# Side-chain replacements in a nanobody against a GIY-YIG domain-containing protein

Target, a GIY-YIG domain-containing protein from the Microgenomates group: MKWYVYILKCKDSSLYTGITTNVNRRINEHNSKKGAKSLLGKLPVKLLYNEVFDNQIKAAKREREIKGWRRERKLELVKRVYPEKVKPLKGR

Starting nanobody (VHH): EVQLVESGGGLVQAGGSLRLFCAASGFTVSDYWIAWLRQAPGKRREWVALINQVGDTYYADSVKDRFTISRDNAKNTVSLQMNSLKPEDTAIYFCARREGVDYPLWGQGTQVTVSS

Modelled complex:
Amino acid sequence: MKWYVYILKCKDSSLYTGITTNVNRRINEHNSKKGAKSLLGKLPVKLLYNEVFDNQIKAAKREREIKGWRRERKLELVKRVYPEKVKPLKGR
Amino acid sequence: EVQLVESGGGLVQAGGSLRLFCAASGFTVSDYWIAWLRQAPGKRREWVALINQVGDTYYADSVKDRFTISRDNAKNTVSLQMNSLKPEDTAIYFCARREGVDYPLWGQGTQVTVSS
Repeated sequence: MKWYVYILKCKDSSLYTGITTNVNRRINEHNSKKGAKSLLGKLPVKLLYNEVFDNQIKAAKREREIKGWRRERKLELVKRVYPEKVKPLKGR
Repeated sequence: EVQLVESGGGLVQAGGSLRLFCAASGFTVSDYWIAWLRQAPGKRREWVALINQVGDTYYADSVKDRFTISRDNAKNTVSLQMNSLKPEDTAIYFCARREGVDYPLWGQGTQVTVSS
């Protein structure tokens, strides 16, 4: 079973980190007010980033790591997804 | 078996159009971010277009407004409509499944050649 760690941009521009087995369903739940209660004042949310893992333990560890980051650190990760002319660093 | 297969490449004159297709087997394309990348002779592989699980699309500045990525969930395919082609668009085009910041699953690629 695949597990996804994801980063959302909220209406107020704050960042939310979560975990799920189905990204599309979870985003729809959030935006339908059926998801996390902490997001209810910050809808709609937009998917900025996700990572996939083959087990929940690895995904949960990564989620905790990302949640501990400052906003700029999270945005640094999001920006690496869309490098127009910069090759991602191999191995680092 | 998890696989991506590109098709639709060919030779076209500048100003022309092509549509590339990426067929997925062994997984559902709408569960992942799917990208088109390209590699021209002697150059680094570069990102071209991206579609995510919720259907949002993103493009490199060099192809914005000329290329359109789309997804057909019923056929489990992703496509790239390329209009107003330039000789600089000549490359091998790959579709890839994105995982985090990496693209561990790739197709074999399809050659696009734009002649002047």

The site combined a stretch of target strand from K46 to V52, helical residues including N24, I27, R80 and V81, and loop residues such as Y82. Numbering is sequential along each chain, with no antibody scheme applied. All structures were predicted and all effects computed by comparing the modelled interfaces, so nothing was measured. Each design was compared with the incumbent, the best design up to that point.

## The CDR loops

G100E, in CDR3, lowered predicted affinity. It added a charged side chain where glycine had allowed a flexible backbone. Neither this design nor the starting nanobody could be placed reliably on the target, so contacts offered no explanation.

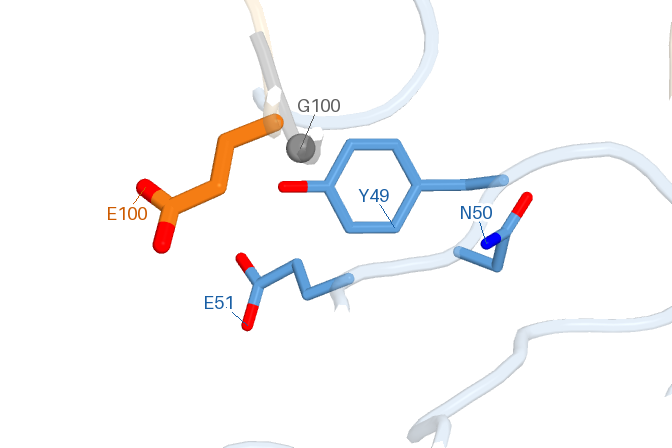
G100E near target Y49, N50 and E51, with the old side chain in gray, the new one in orange and target residues in blue. The close-ups each come from a single predicted structure, whose polar contacts are dashed; the text follows the consensus of the predictions, so the two can differ.

V101I, also in CDR3, left predicted affinity essentially unchanged. The side chain grew slightly and stayed hydrophobic and β-branched, and the binding mode remained uncertain.

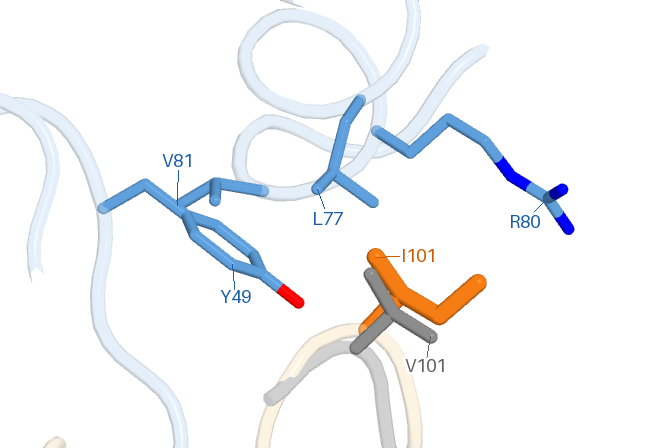
V101I near target Y49, L77, R80 and V81.

With D31E in CDR1, predicted affinity was again similar. Lengthening the acid preserved its charge but produced no dependable model of the complex.

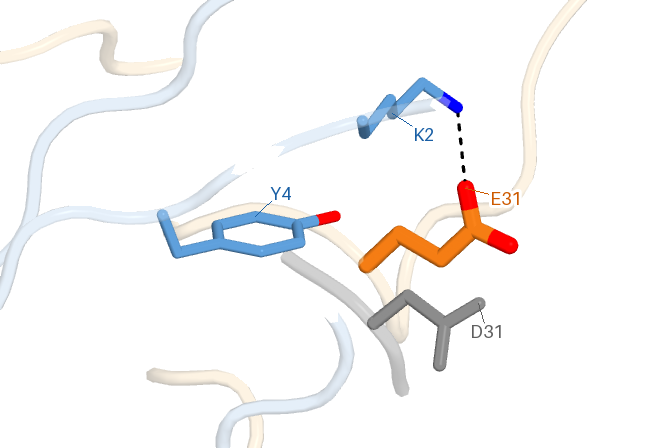
D31E near target K2 and Y4.

D31W decreased predicted affinity. Since glutamate was tolerated, the bulky ring or the loss of charge may have been responsible, but the placement was too uncertain to tell.

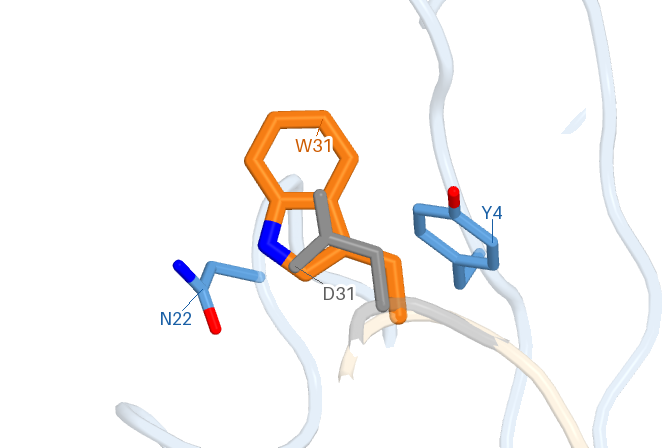
D31W near target Y4 and N22.

Predicted affinity was also lower for N52I, in CDR2. Isoleucine cannot form the side-chain hydrogen bonds of asparagine, although no particular lost contact could be identified in these unresolved complexes.

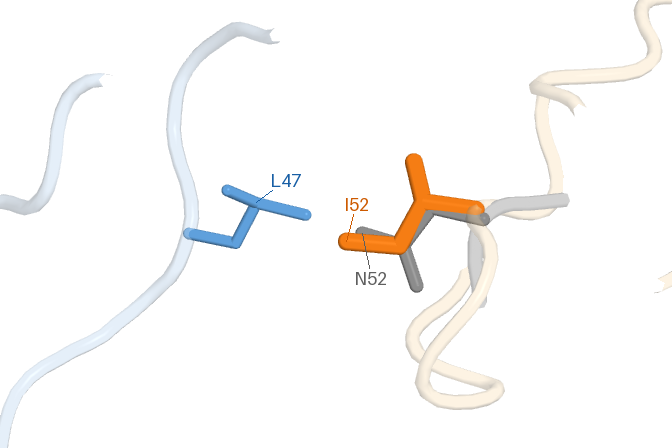
N52I near target L47.

V101L made no appreciable difference to predicted affinity. As with isoleucine, a somewhat larger aliphatic side chain left the nanobody without a settled orientation.

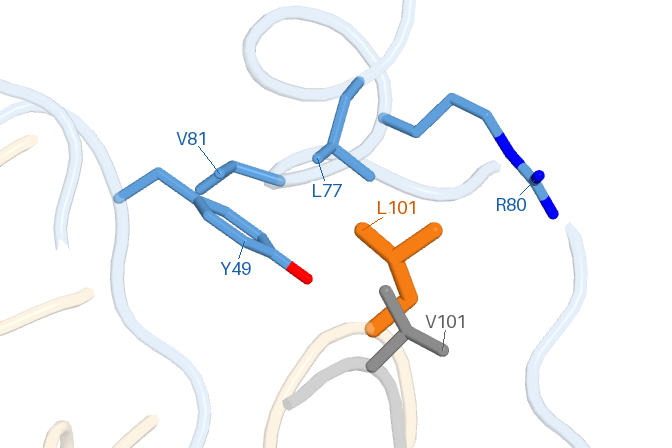
V101L near target Y49, L77, R80 and V81.

E99D, in CDR3, increased predicted affinity greatly. The complex now had a well-defined arrangement, in which binder D99 lay against target V52 and hydrogen-bonded to its backbone. Aspartate keeps the charge of glutamate but is shorter and less flexible, which probably let it reach the strand while holding the loop close. This design became the incumbent.

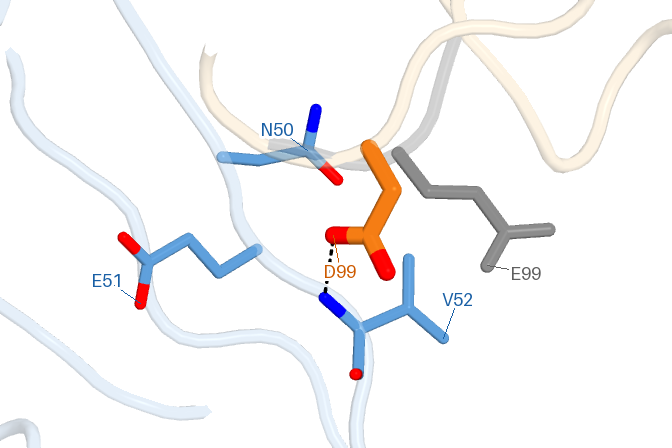
E99D near target N50, E51 and V52.

## The loops facing the target strand

Y32N, in CDR1, lowered predicted affinity. The tyrosine had rested against target K2 and V52, whereas asparagine made no persistent contact. Binder Y58 gained a hydrogen bond to the backbone of target L47, but the salt bridge between binder D56 and target K46 disappeared. The small amide apparently could not cover the surface that the ring had occupied.

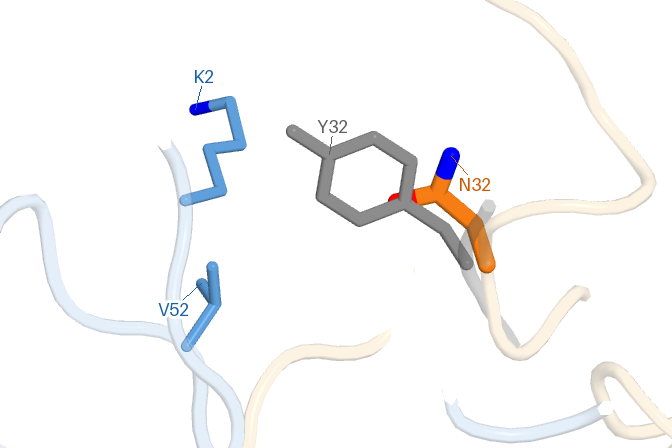
Y32N near target K2 and V52.

Predicted affinity fell sharply with R98Y, in CDR3. The arginine had touched target V81 and hydrogen-bonded to its backbone. With tyrosine, the complex could no longer be modelled with confidence, suggesting that a rigid ring was a poor substitute for a flexible, basic chain beside this helix.

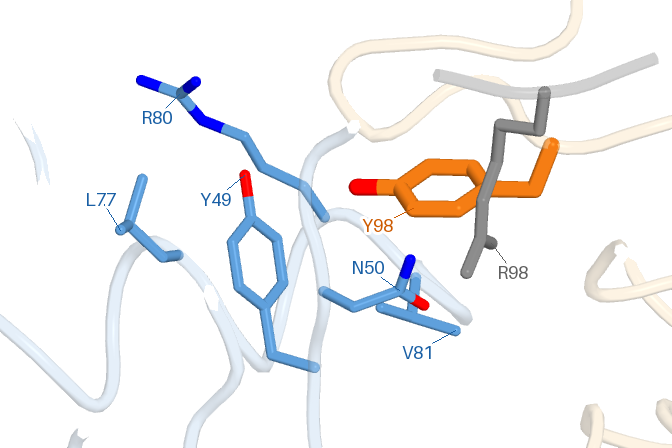
R98Y near target Y49, N50, L77, R80 and V81.

D99G decreased predicted affinity. Position 99 lost its hydrogen bond and packing with target V52. The hydrogen bonds from binder R98 to target V81 and from binder G100 to target N50 went too, although binder V101 gained contact with target Y49. Aspartate thus seemed to anchor its neighbors, with glycine too small for that role and glutamate perhaps too long.

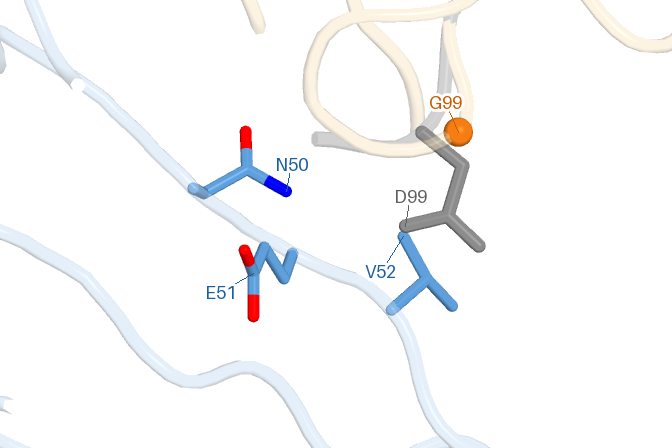
D99G near target N50, E51 and V52.

For G100I, predicted affinity was much lower. Glycine had formed a backbone-to-backbone hydrogen bond with target N50, and isoleucine left no reliable binding mode. Together with the earlier glutamate result, this suggested that the loop needed either the small size or the backbone freedom of glycine.

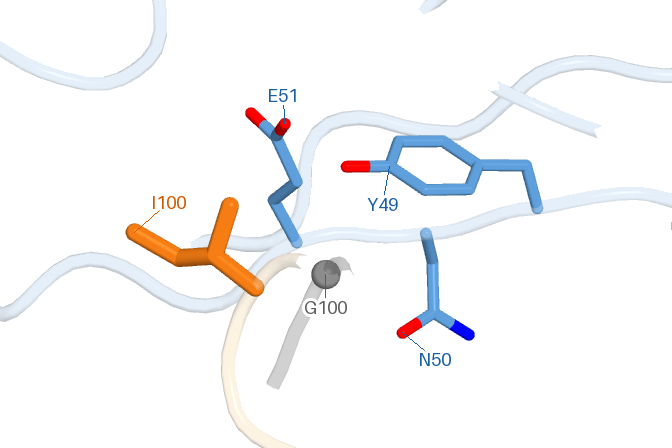
G100I near target Y49, N50 and E51.

## CDR2 and neighboring residues

L50K+V54P produced a large decrease in predicted affinity. Binder L50 had only grazed target Y82, while binder V54 had nestled against target N24 and I27. With both replaced, the docking became uncertain. A charge near the aromatic ring or a proline constraint on CDR2 could have been responsible, but the effects could not be separated.

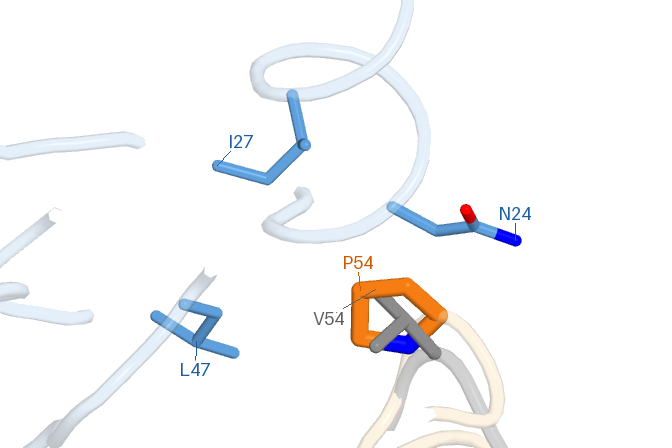
V54P near target N24, I27 and L47.

Y58E left predicted affinity about level. The tyrosine had lain against target K46 and Y82, and glutamate kept the Y82 contact while forming a salt bridge with K46. Binder D56, however, lost its own bridge to that lysine. The backbone of binder D31 gained a hydrogen bond to target Y4, and binder W33 lost contact with target Y82. Gains and losses appeared to cancel, and the incumbent was retained.

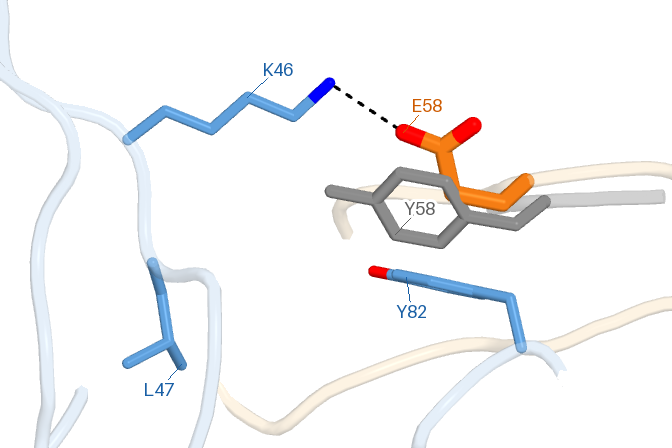
Y58E near target K46, L47 and Y82.

W33F, in CDR1, increased predicted affinity. Tryptophan had spanned target L47, L48, Y49, N50, V81 and Y82, whereas phenylalanine kept only the strand contacts from L47 to N50. The nanobody shifted, and binder N52 gained a hydrogen bond to the backbone of target L47 as binder D56 lost its salt bridge with target K46. The smaller ring may have allowed a better seat against the strand. E99D+W33F became the incumbent.

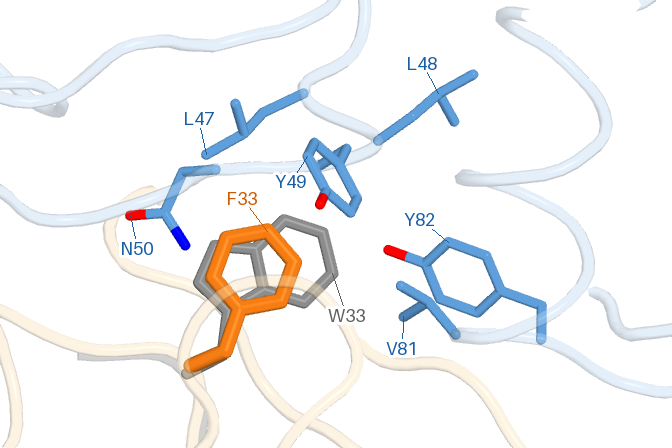
W33F near target L47, L48, Y49, N50, V81 and Y82.

## Residues facing target K46 and the R80–Y82 segment

With V101P, predicted affinity was lower. Proline kept the valine's contact with target R80 and added one with target Y49, so the contacts did not account for the decrease. Because isoleucine and leucine had been neutral, albeit in the starting nanobody, the restricted backbone of proline was a plausible cause.

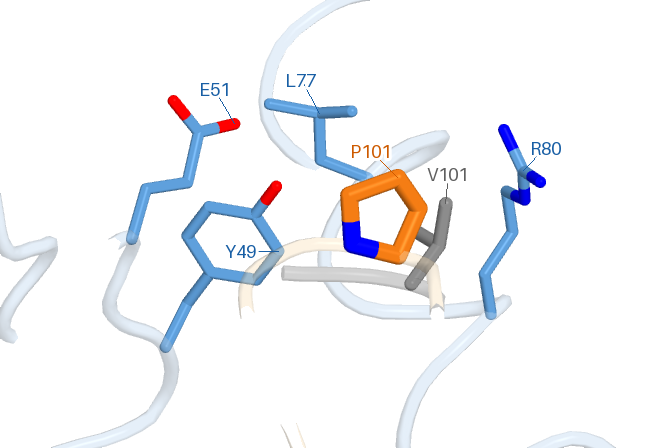
V101P near target Y49, E51, L77 and R80.

Y58F+V101P also decreased predicted affinity. In the incumbent, binder Y58 touched only target Y82, while phenylalanine reached target K46 and L48 as well. The nanobody moved, binder D56 came against target K46, and the proline again met target Y49 and R80. Proline had been unfavorable alone and may have outweighed any benefit of the extra packing.

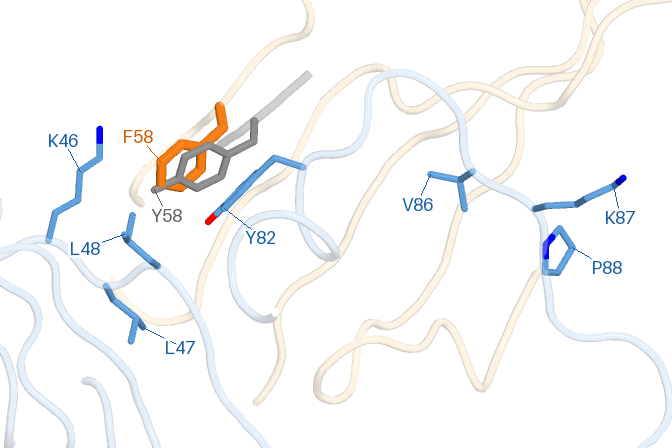
Y58F near target K46, L47, L48 and Y82.

Predicted affinity was lower for V54T+R98G. The more polar threonine kept contact with target I27 but not N24. Glycine gave up the arginine's packing with target V81 and its hydrogen bond, which in this incumbent went to the backbone of target R80. In the shifted complex, binder F33 reached target V81, binder L37 touched target V86, and binder R45 formed a backbone-to-backbone hydrogen bond with V86. These gains evidently did not compensate, and either replacement could have caused the decrease.

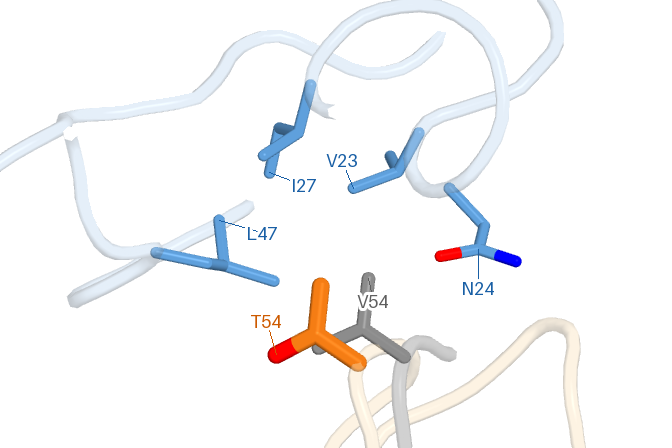
V54T near target V23, N24, I27 and L47.

Y58F+R98K increased predicted affinity. Phenylalanine again extended from target Y82 to K46 and L48, and binder D56 gained contact with target K46. Lysine stayed against target V81 without the arginine's hydrogen bond to target R80. Removing the hydroxyl may have suited the nonpolar surface of target L48 and the K46 stem, while lysine preserved a long, basic chain. Neither replacement was tested alone, so the gain belonged to the pair, which was carried forward.

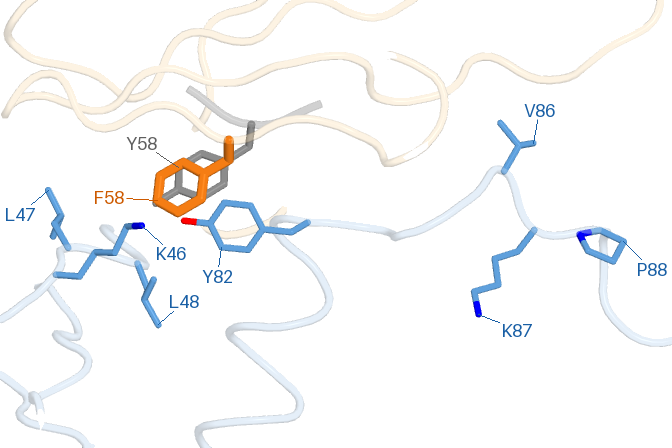
Y58F near target K46, L47, L48 and Y82.

## The complete interface

The best design overall carried W33F+Y58F+R98K+E99D. Its predicted affinity was much higher than that of the starting nanobody, and its interface was modelled with confidence.

Final nanobody: EVQLVESGGGLVQAGGSLRLFCAASGFTVSDYFIAWLRQAPGKRREWVALINQVGDTFYADSVKDRFTISRDNAKNTVSLQMNSLKPEDTAIYFCARKDGVDYPLWGQGTQVTVSS

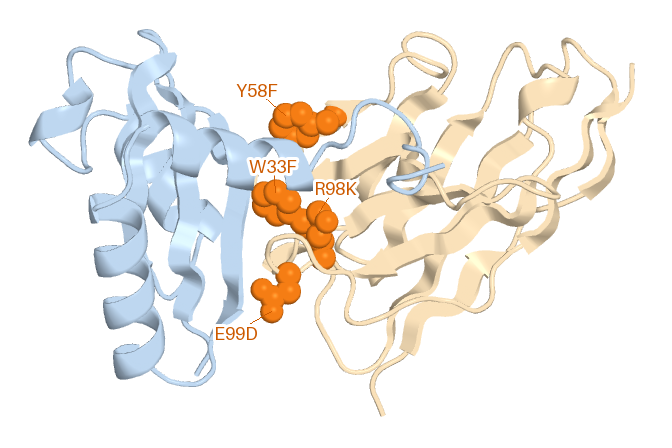
The whole final complex, with the target in pale blue, the binder in pale orange and side chains that differ from the start as orange spheres.

The predictions favored a binder that engaged the backbone of the target strand. The clearest preferences were a short acid at binder position 99, bonded to target V52, and glycine at 100, bonded to target N50. Binder N52 extended this pattern to target L47, and binder Q53 also hydrogen-bonded to target N50.

Around these bonds, the models favored aromatic packing: tyrosine at binder position 32 against target V52, and phenylalanine rather than tryptophan at 33 along target L47 to N50. Phenylalanine at 58, over target K46, L48 and Y82, was favored together with lysine at 98 against target V81. Valine served at binder position 54 beside target N24 and I27 and at 101 beside target R80, while framework W47 covered target Y82 and P83.

The predictions argued against glutamate or glycine at binder position 99, glutamate or isoleucine at 100, tyrosine at 98, proline at 101 and asparagine at 32. Tryptophan at 31 and isoleucine at 52 were disfavored in the poorly defined starting complex, and L50K+V54P and V54T+R98G only as pairs. Additional contacts or a new salt bridge did not by themselves ensure higher predicted affinity.